# Mutating a nanobody against a DUF3870 domain-containing protein

Target, a DUF3870 domain-containing protein from Eubacteriales: MDYSPDTVFITGQARPAKEDAISLVHGVFYLGLIVDRKTGRIEDAQCNTILPMTDRFVHSLIVGKRLVEDMEELEKIIRSRYFALTQRALLASLKDARNQYLNLCRREEKI

Starting nanobody, numbered sequentially along the chain: DVQLVESGGGLVQPGGSLRLSCAASESDFDYVRSAWYRQGPGEQRELVAVILGGIEPQYADSVKGRFTISRDNAKNMVYLLMSNLRPEDTAVYYCNRGRGEPWGQGTQVTVSS

The predicted pose of the binder on its target:
């Protein structure tokens, strides 16, 4: 499946607790997002967890949401449905990704 | 394509207040960026305020502390609350969401001395 030319790849990262890092491929929680550039809607998502089931579940929770306007809703969904040691890391990585996306938007504002 | 319609302008005395509104003609596109611009007589259109996704408002120095941009995500509405208006704020005010978007008719704000 090809992504629309209107999408961008945005990443977010977070340092998990030492115990949680064993469940991650690289010891840092890493979240990759395909985001619609104009709206901030998450079109696709993948994290660096070892279990494919974790990746699919996270994907199911966040795809379709807007990275900026829907952050409170995303936090609520994750806190209520993602009971894993990496919960805080996922939330932090989403907020990091939001910041990276906002930085991109700000660069377009400069004259 | 979404067309934006500005409203809420008018004639006001110096020191007065106005609230401008911006509505989309269609609800299916929800751009993260919302901005207000203004154009005075014989001048270029200038950015006045911008808000990204309902957060992080930024303002031109000339209006900082007097103007407040806000966004109602549920209604897809953008507002500009203008307080302590000055004659130099007289302009046609436009809302826009990004590069390449068509401009609306704008709404005239006139601050009489």
């Amino acid at each position: 499946m090809d992504y629309s030319p209107d999408t961008v790849f945005i990443t977010g990262q977070a340092r998990p607790a030492k115990e949680d890092a064993i469940s991650l491929v690289h010891g840092v929680f890493y979240l990759g997002l395909i985001v619609d550039r104009k709206t901030g809607r998450i079109e696709d998502a993948q994290c660096n967890t070892i279990l494919p089931m974790t990746d699919r579940f996270v994907h199911s929770l966040i795809v379709g949401k807007r990275l900026v306007e829907d952050m409170e809703e995303l936090e609520k969904i994750i806190r209520s449905r993602y009971f894993a040691l990496t919960q805080r890391a996922l939330l932090a990585s989403l907020k990091d990704a939001r910041n990276q996306y906002l930085n991109l938007c700000r660069r377009e504002e400069k004259i | 394509d979404v067309q934006l319609v500005e409203s809420g302008g008018g004639l006001v005395q110096p020191g007065g207040s106005l609230r401008l509104s911006c509505a989309a003609s269609e609800s299916d596109f929800d751009y993260v960026r919302s901005a207000w611009y203004r154009q005075g007589p014989g001048e270029q259109r200038e950015l006045v305020a911008v808000i990204l996704g309902g957060i992080e408002p930024q303002y031109a120095d000339s209006v900082k502390g007097r103007f407040t941009i806000s966004r109602d995500n549920a209604k897809n509405m953008v507002y500009l609350l203008m307080s302590n208006l000055r004659p130099e704020d007289t302009a046609v005010y436009y809302c826009n969401r990004g590069r390449g978007e068509p401009w609306g008719q704008g709404t005239q704000v006139t601050v009489s001395s």

All structures and binding outcomes here came from computation rather than from experiments.

## Design 1: I55->G/G98->S

Predicted binding to the target under I55->G/G98->S was severely impaired. In the starting binder, I55 in CDR2 lay against target V68, while G98 in CDR3 made no lasting target contact. The mutant could not be placed reliably. Removing a hydrophobic side chain from that spot was a plausible cause, but neither mutation was tested alone.

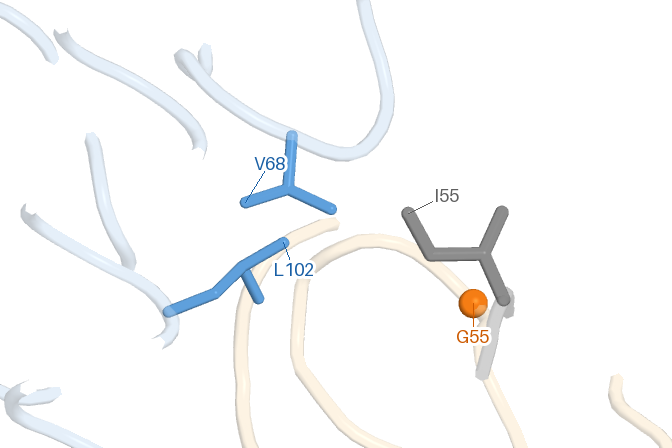
I55->G laid onto the earlier pose, with the old side chain gray, the new residue orange, and target V68 and L102 blue. The close-ups each come from a single predicted structure, whose polar contacts are dashed; the text follows the consensus of the predictions, so the two can differ.

## Design 2: V32->Y

Had V32->Y gone ahead, the running best would have been by far the better predicted binder. V32 in CDR1 formed a backbone-to-backbone hydrogen bond with target K38 and nestled against target V68 and Y101. The tyrosine version had no trustworthy pose. Its ring may have needed more room than this close backbone approach allowed.

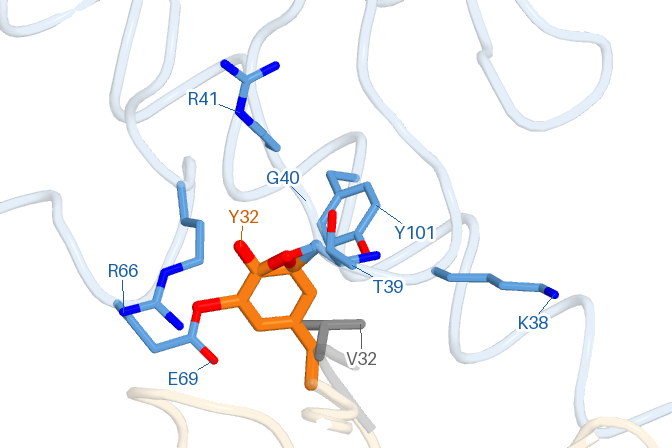
V32->Y with target K38, T39, R66, E69 and Y101.

## Design 3: V32->P

Relative to the running best, V32->P was predicted to bind much worse. The valine's contacts with target K38, V68 and Y101 gave way to an uncertain placement. Proline is small, so bulk was an unlikely explanation. It restricts the backbone and lacks an amide hydrogen, either of which could have disturbed the pairing with target K38.

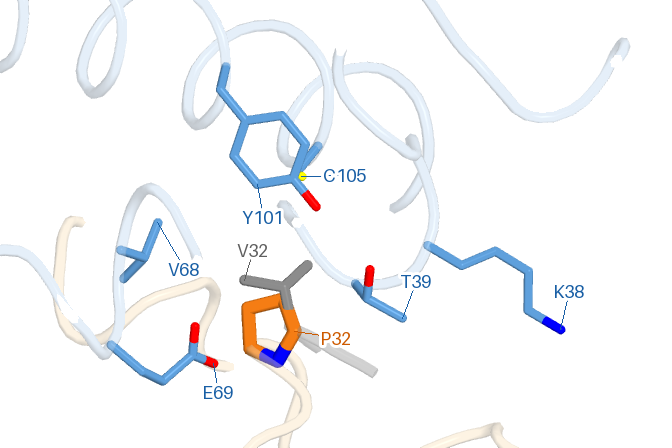
V32->P with target K38, V68, Y101 and C105.

## Design 4: V32->W/G53->R

V32->W/G53->R was flagged for a large predicted affinity loss. Binder V32 had rested on target V68 and Y101, and G53 in CDR2 had only grazed target V68 and E69. No dependable complex emerged. Arginine could in principle have paired with that glutamate, but two large side chains probably crowded the patch.

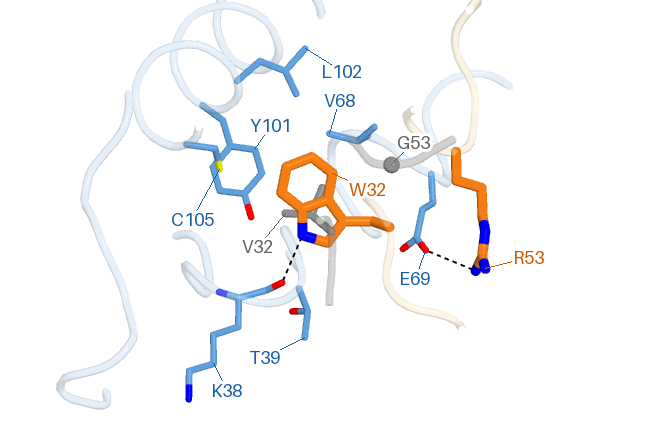
V32->W/G53->R with target K38, V68, E69 and Y101.

## Design 5: D30->E/Y31->D

Looked at D30->E/Y31->D, and the predicted call was sharply reduced binding. In CDR1, D30 had formed a salt bridge with target R66 while lying near the like-charged target E69. Binder Y31 had both leaned on and hydrogen-bonded to target K38. The new pose was unresolved. Losing the ring, or adding negative charge to an already acidic loop, may have contributed.

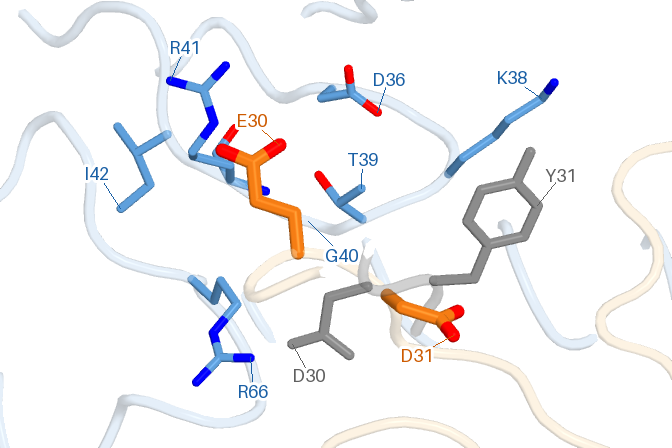
D30->E/Y31->D laid onto the earlier pose, with target K38, T39, R41 and R66.

## Design 6: D30->E/V32->I

Modelled binding under D30->E/V32->I was heavily impaired. Both mutations were conservative, keeping the charge that paired with target R66 and the branched hydrocarbon that met target V68 and Y101. Even so, the binder found no convincing position. This suggested that at least one of the two sites tolerated an extra carbon poorly.

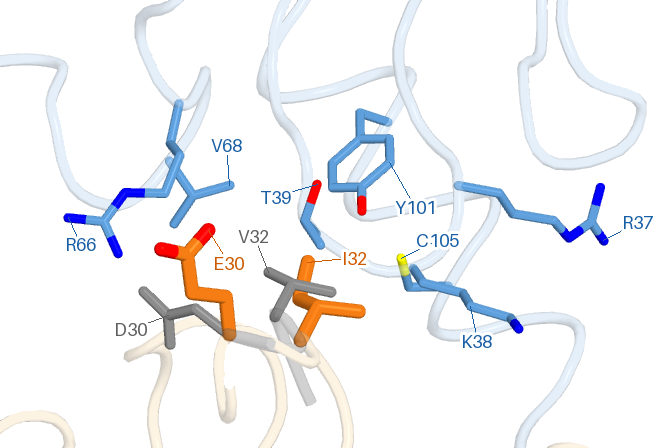
D30->E/V32->I with target K38, R66, V68 and Y101.

## Design 7: Y31->D/V32->P

With Y31->D/V32->P, the running best remained much the stronger binder in the prediction. The pair altered both of CDR1's holds on target K38, the tyrosine side chain and the valine backbone, and left no reliable pose to inspect. Proline alone had already caused a large drop, so the aspartate's share could not be judged.

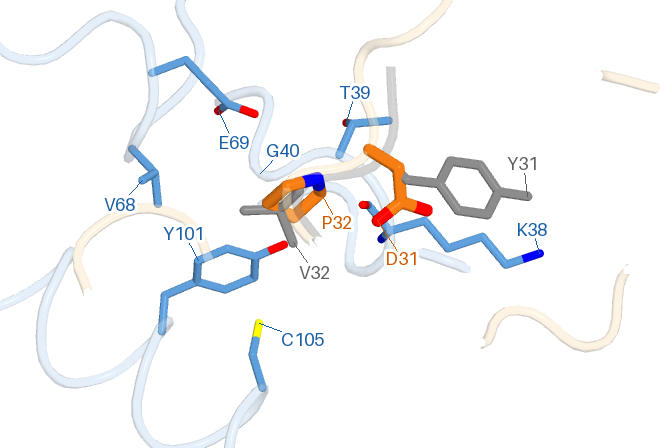
Y31->D/V32->P laid onto the earlier pose, with target K38, T39, V68 and Y101.

## Design 8: D30->N/V32->F

Compared with the running best, D30->N/V32->F was expected to bind far worse. Asparagine removed the charge that had paired with target R66, and phenylalanine put a ring where valine had met target V68 and Y101. The complex was too uncertain to interpret, although the outcome agreed with the other designs carrying an aromatic residue at binder position 32.

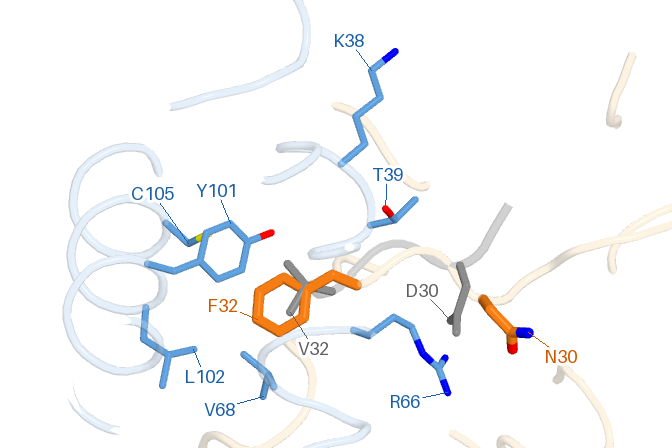
D30->N/V32->F with target K38, R66, V68 and Y101.

## Design 9: G53->P/I55->R

The flag on G53->P/I55->R was a steep fall in computed affinity. Binder G53 had skimmed target V68 and E69, and binder I55 had made hydrophobic contact with the same valine. No credible pose replaced that arrangement. Proline may have distorted the CDR2 turn, or charged arginine may have suited the nonpolar contact poorly.

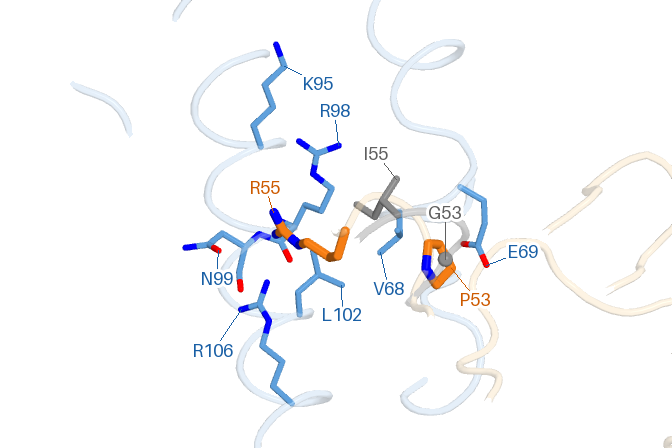
G53->P/I55->R laid onto the earlier pose, with target V68, E69, R98 and L102.

## Design 10: Y31->R

Looked at Y31->R, which was predicted to reduce binding greatly. The mutation removed the ring and hydroxyl of the binder residue that engaged target K38, and no clear binding mode remained. Repulsion from that lysine was possible, but the acidic replacements had also fared badly, albeit in pairs, so losing tyrosine was the simpler reading. The starting design remained the running best.

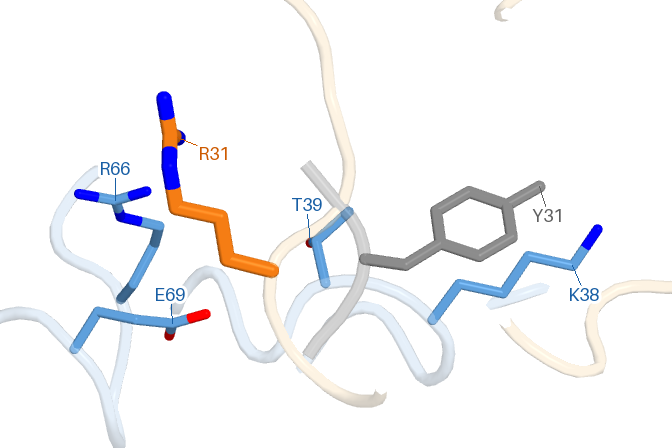
Y31->R laid onto the earlier pose, with target K38, T39, R66 and E69.

## Design 11: Q58->M

Predicted binding under Q58->M was greatly improved. Q58 in CDR2 had hardly reached target R106, whereas methionine settled against both R106 and E109 of the target. Binder V50 also gained contact with target E109. The flexible, nonpolar side chain probably fitted the hydrocarbon stems of these charged residues better than an amide had. This design became the running best.

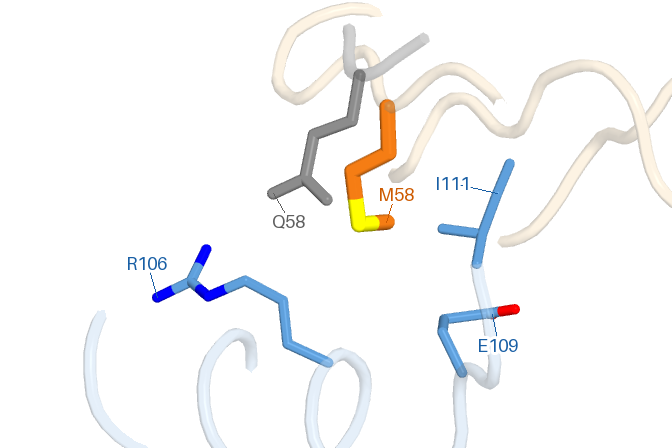
Q58->M with target R106, E109 and I111.

## Design 12: R99->H

Had R99->H been adopted, it would have fallen far short of the running best as a predicted binder. R99 in CDR3 had only brushed target E108, while histidine lay against target K38 instead. The switch of partner hinted at a shifted loop or pose, but the contacts did not explain the size of the loss. The mutation was not kept.

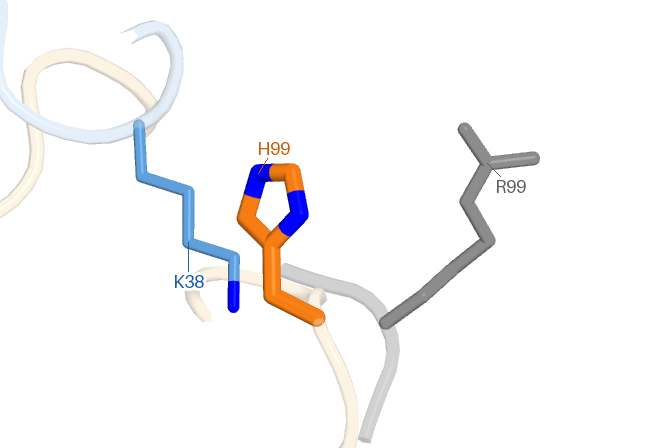
R99->H with target K38, the old binder laid onto the new pose.

## Design 13: L52->W/E56->D

Relative to the running best, L52->W/E56->D was predicted to bind better. In CDR2, L52 had touched L102 and C105 on a target helix. Tryptophan kept both and extended to target R106 and E109. The shorter D56 preserved the binder's salt bridge to target R106 and added contact with target L102. Elsewhere, binder V32 picked up target T39, and binder R33 lost its packing against target E109.

Broader coverage by the indole ring was a likely benefit, though its effect was not separated from the aspartate's. Both mutations joined M58 in the running best.

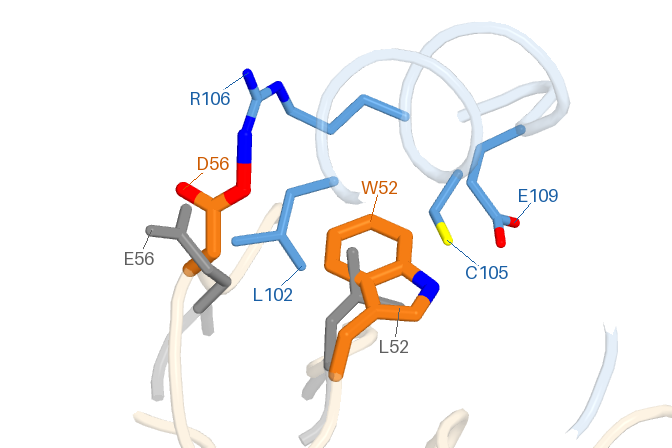
L52->W/E56->D with target L102, C105, R106 and E109.

## Design 14: M58->R/R99->H

M58->R/R99->H was flagged for a predicted affinity gain. Binder M58 had by now been resting on target R106 and I111, and arginine stayed against R106 despite their like charges. Binder R99 had no persistent target partner, whereas H99 met target E108 and hydrogen-bonded to target E109. Binder R71 also came near the like-charged target R66, and binder D30 lost a salt bridge with target R41.

The histidine's new contacts may have outweighed these electrostatic costs. Yet R99->H alone had done badly in design 12, so its value apparently depended on R58, on W52/D56, or on both. The pair was carried forward.

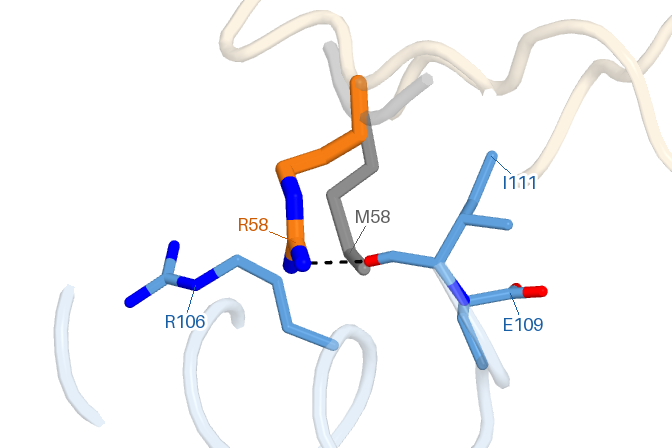
M58->R with target R106, E109 and I111.

## Design 15: Y31->Q/D56->W

Looked at Y31->Q/D56->W, and the computed call was much weaker binding. Binder Y31 had lain along target K38, and binder D56 had both touched and formed a salt bridge with target R106. The mutant could not be positioned with confidence. Losing either the tyrosine ring or the negative charge could have been enough, and the pair was dropped.

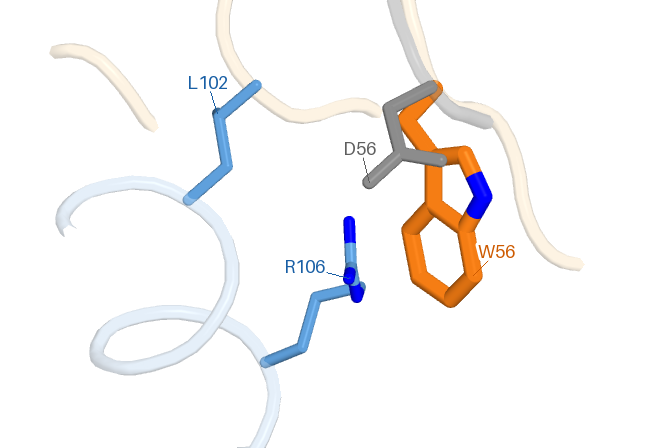
D56->W with target L102 and R106.

## Design 16: R58->N/Y59->H

Expected binding under R58->N/Y59->H was strongly impaired. Binder position 58 gave up target R106 for target I111, while its CDR2 neighbour at 59 only skirted I111 before and after. Binder I55 gained contact with target R98. Relieving the like-charge pairing evidently did not compensate. A long side chain against target R106 may have mattered more, although Y59->H could also have contributed.

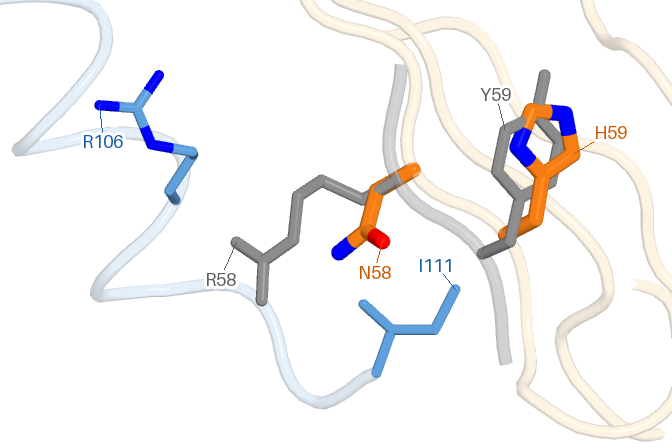
R58->N/Y59->H with target R106 and I111.

## Design 17: G53->W

Had G53->W gone ahead, the running best would have kept a wide lead in predicted binding. Binder G53 made only glancing contact with target V68 and E69, and tryptophan produced no well-defined complex. Sparse contact did not necessarily mean spare room. The glycine may have permitted a close approach, or a turn that other residues adopt poorly.

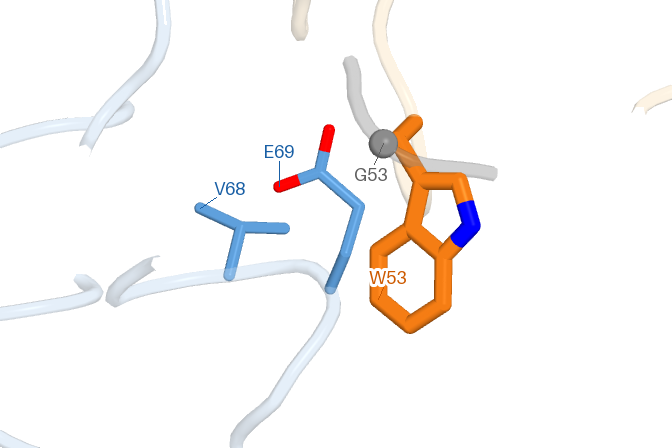
G53->W with target V68 and E69.

## Design 18: Y31->N/G53->N

Against the running best, Y31->N/G53->N was modelled as binding far worse. One asparagine replaced the ring beside target K38, and the other added a side chain near target V68 and E69. The resulting placement was unreliable. Both binder positions had been sensitive to single mutations, so either could have been responsible.

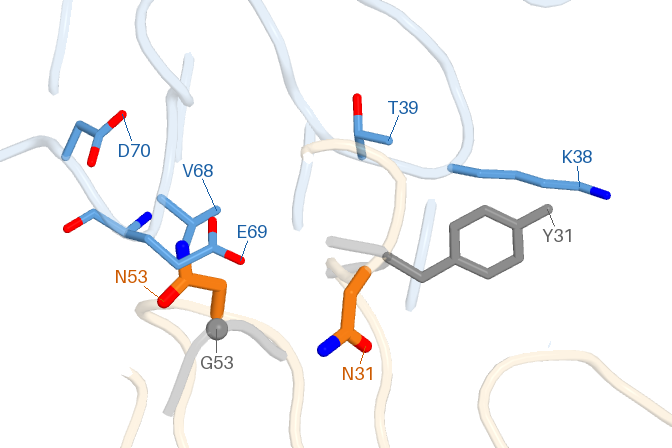
Y31->N/G53->N laid onto the earlier pose, with target K38, T39, V68 and E69.

## Design 19: D30->S/Y31->Q

The flag on D30->S/Y31->Q was a large loss of predicted affinity. Binder D30 had sat against target T39, and binder Y31 against target K38, but their replacements reached these partners only faintly. Binder V50, N73 and H99 also lost their packing with target E109, E69 and E108, respectively, although binder R33 regained it with E109. Loosening CDR1 seemed to unsettle distant parts of the interface, and the pair was discarded.

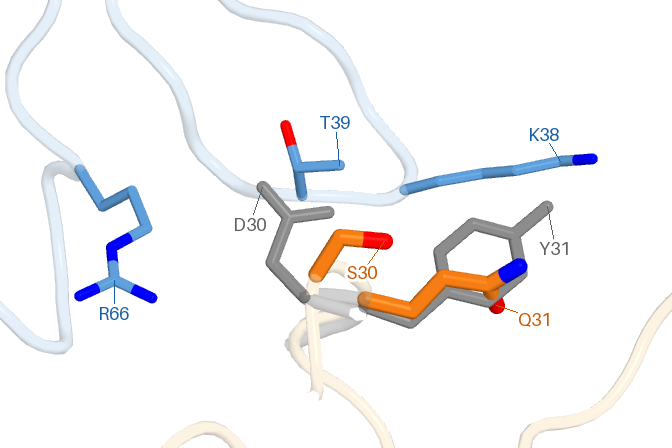
D30->S/Y31->Q with target K38, T39 and R66.

## The best design

Design 14 was the best overall. It carried L52->W/E56->D/Q58->R/R99->H relative to the start, had a confidently modelled interface, and was predicted to bind far better than the starting nanobody.

Final sequence: DVQLVESGGGLVQPGGSLRLSCAASESDFDYVRSAWYRQGPGEQRELVAVIWGGIDPRYADSVKGRFTISRDNAKNMVYLLMSNLRPEDTAVYYCNRGHGEPWGQGTQVTVSS

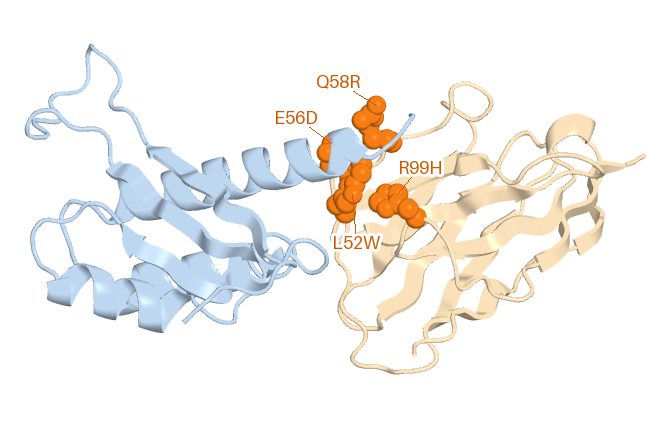
The whole final complex, with the target pale blue, the binder pale orange, and side chains that differ from the start as orange spheres.

## What the predictions favored for this target

Around target K38, V68 and Y101, the predictions favored the binder's original fit: tyrosine at 31 against the lysine, and a compact valine at 32 combining a backbone hydrogen bond with hydrophobic packing. They also favored keeping binder G53, along with D30 and I55, although those last two were only changed in pairs.

The gains came along target L102 to I111. There the preferred binder had a broad aromatic residue at 52, an acid at 56 paired with target R106, and a long side chain, methionine or arginine, at 58. Histidine at 99 reached target E108 and E109, but was favored only alongside the other retained mutations. Binder R33 and framework R71 supplied salt bridges to target E109 and E69, respectively, and binder L47, V50 and N73 added packing. None of these five was varied.

The predictions argued against replacing binder Y31, putting an aromatic residue or proline at 32, or adding bulk at 53. On the weaker evidence of paired mutations, they also argued against removing the acid at 56 or shortening the side chain at 58.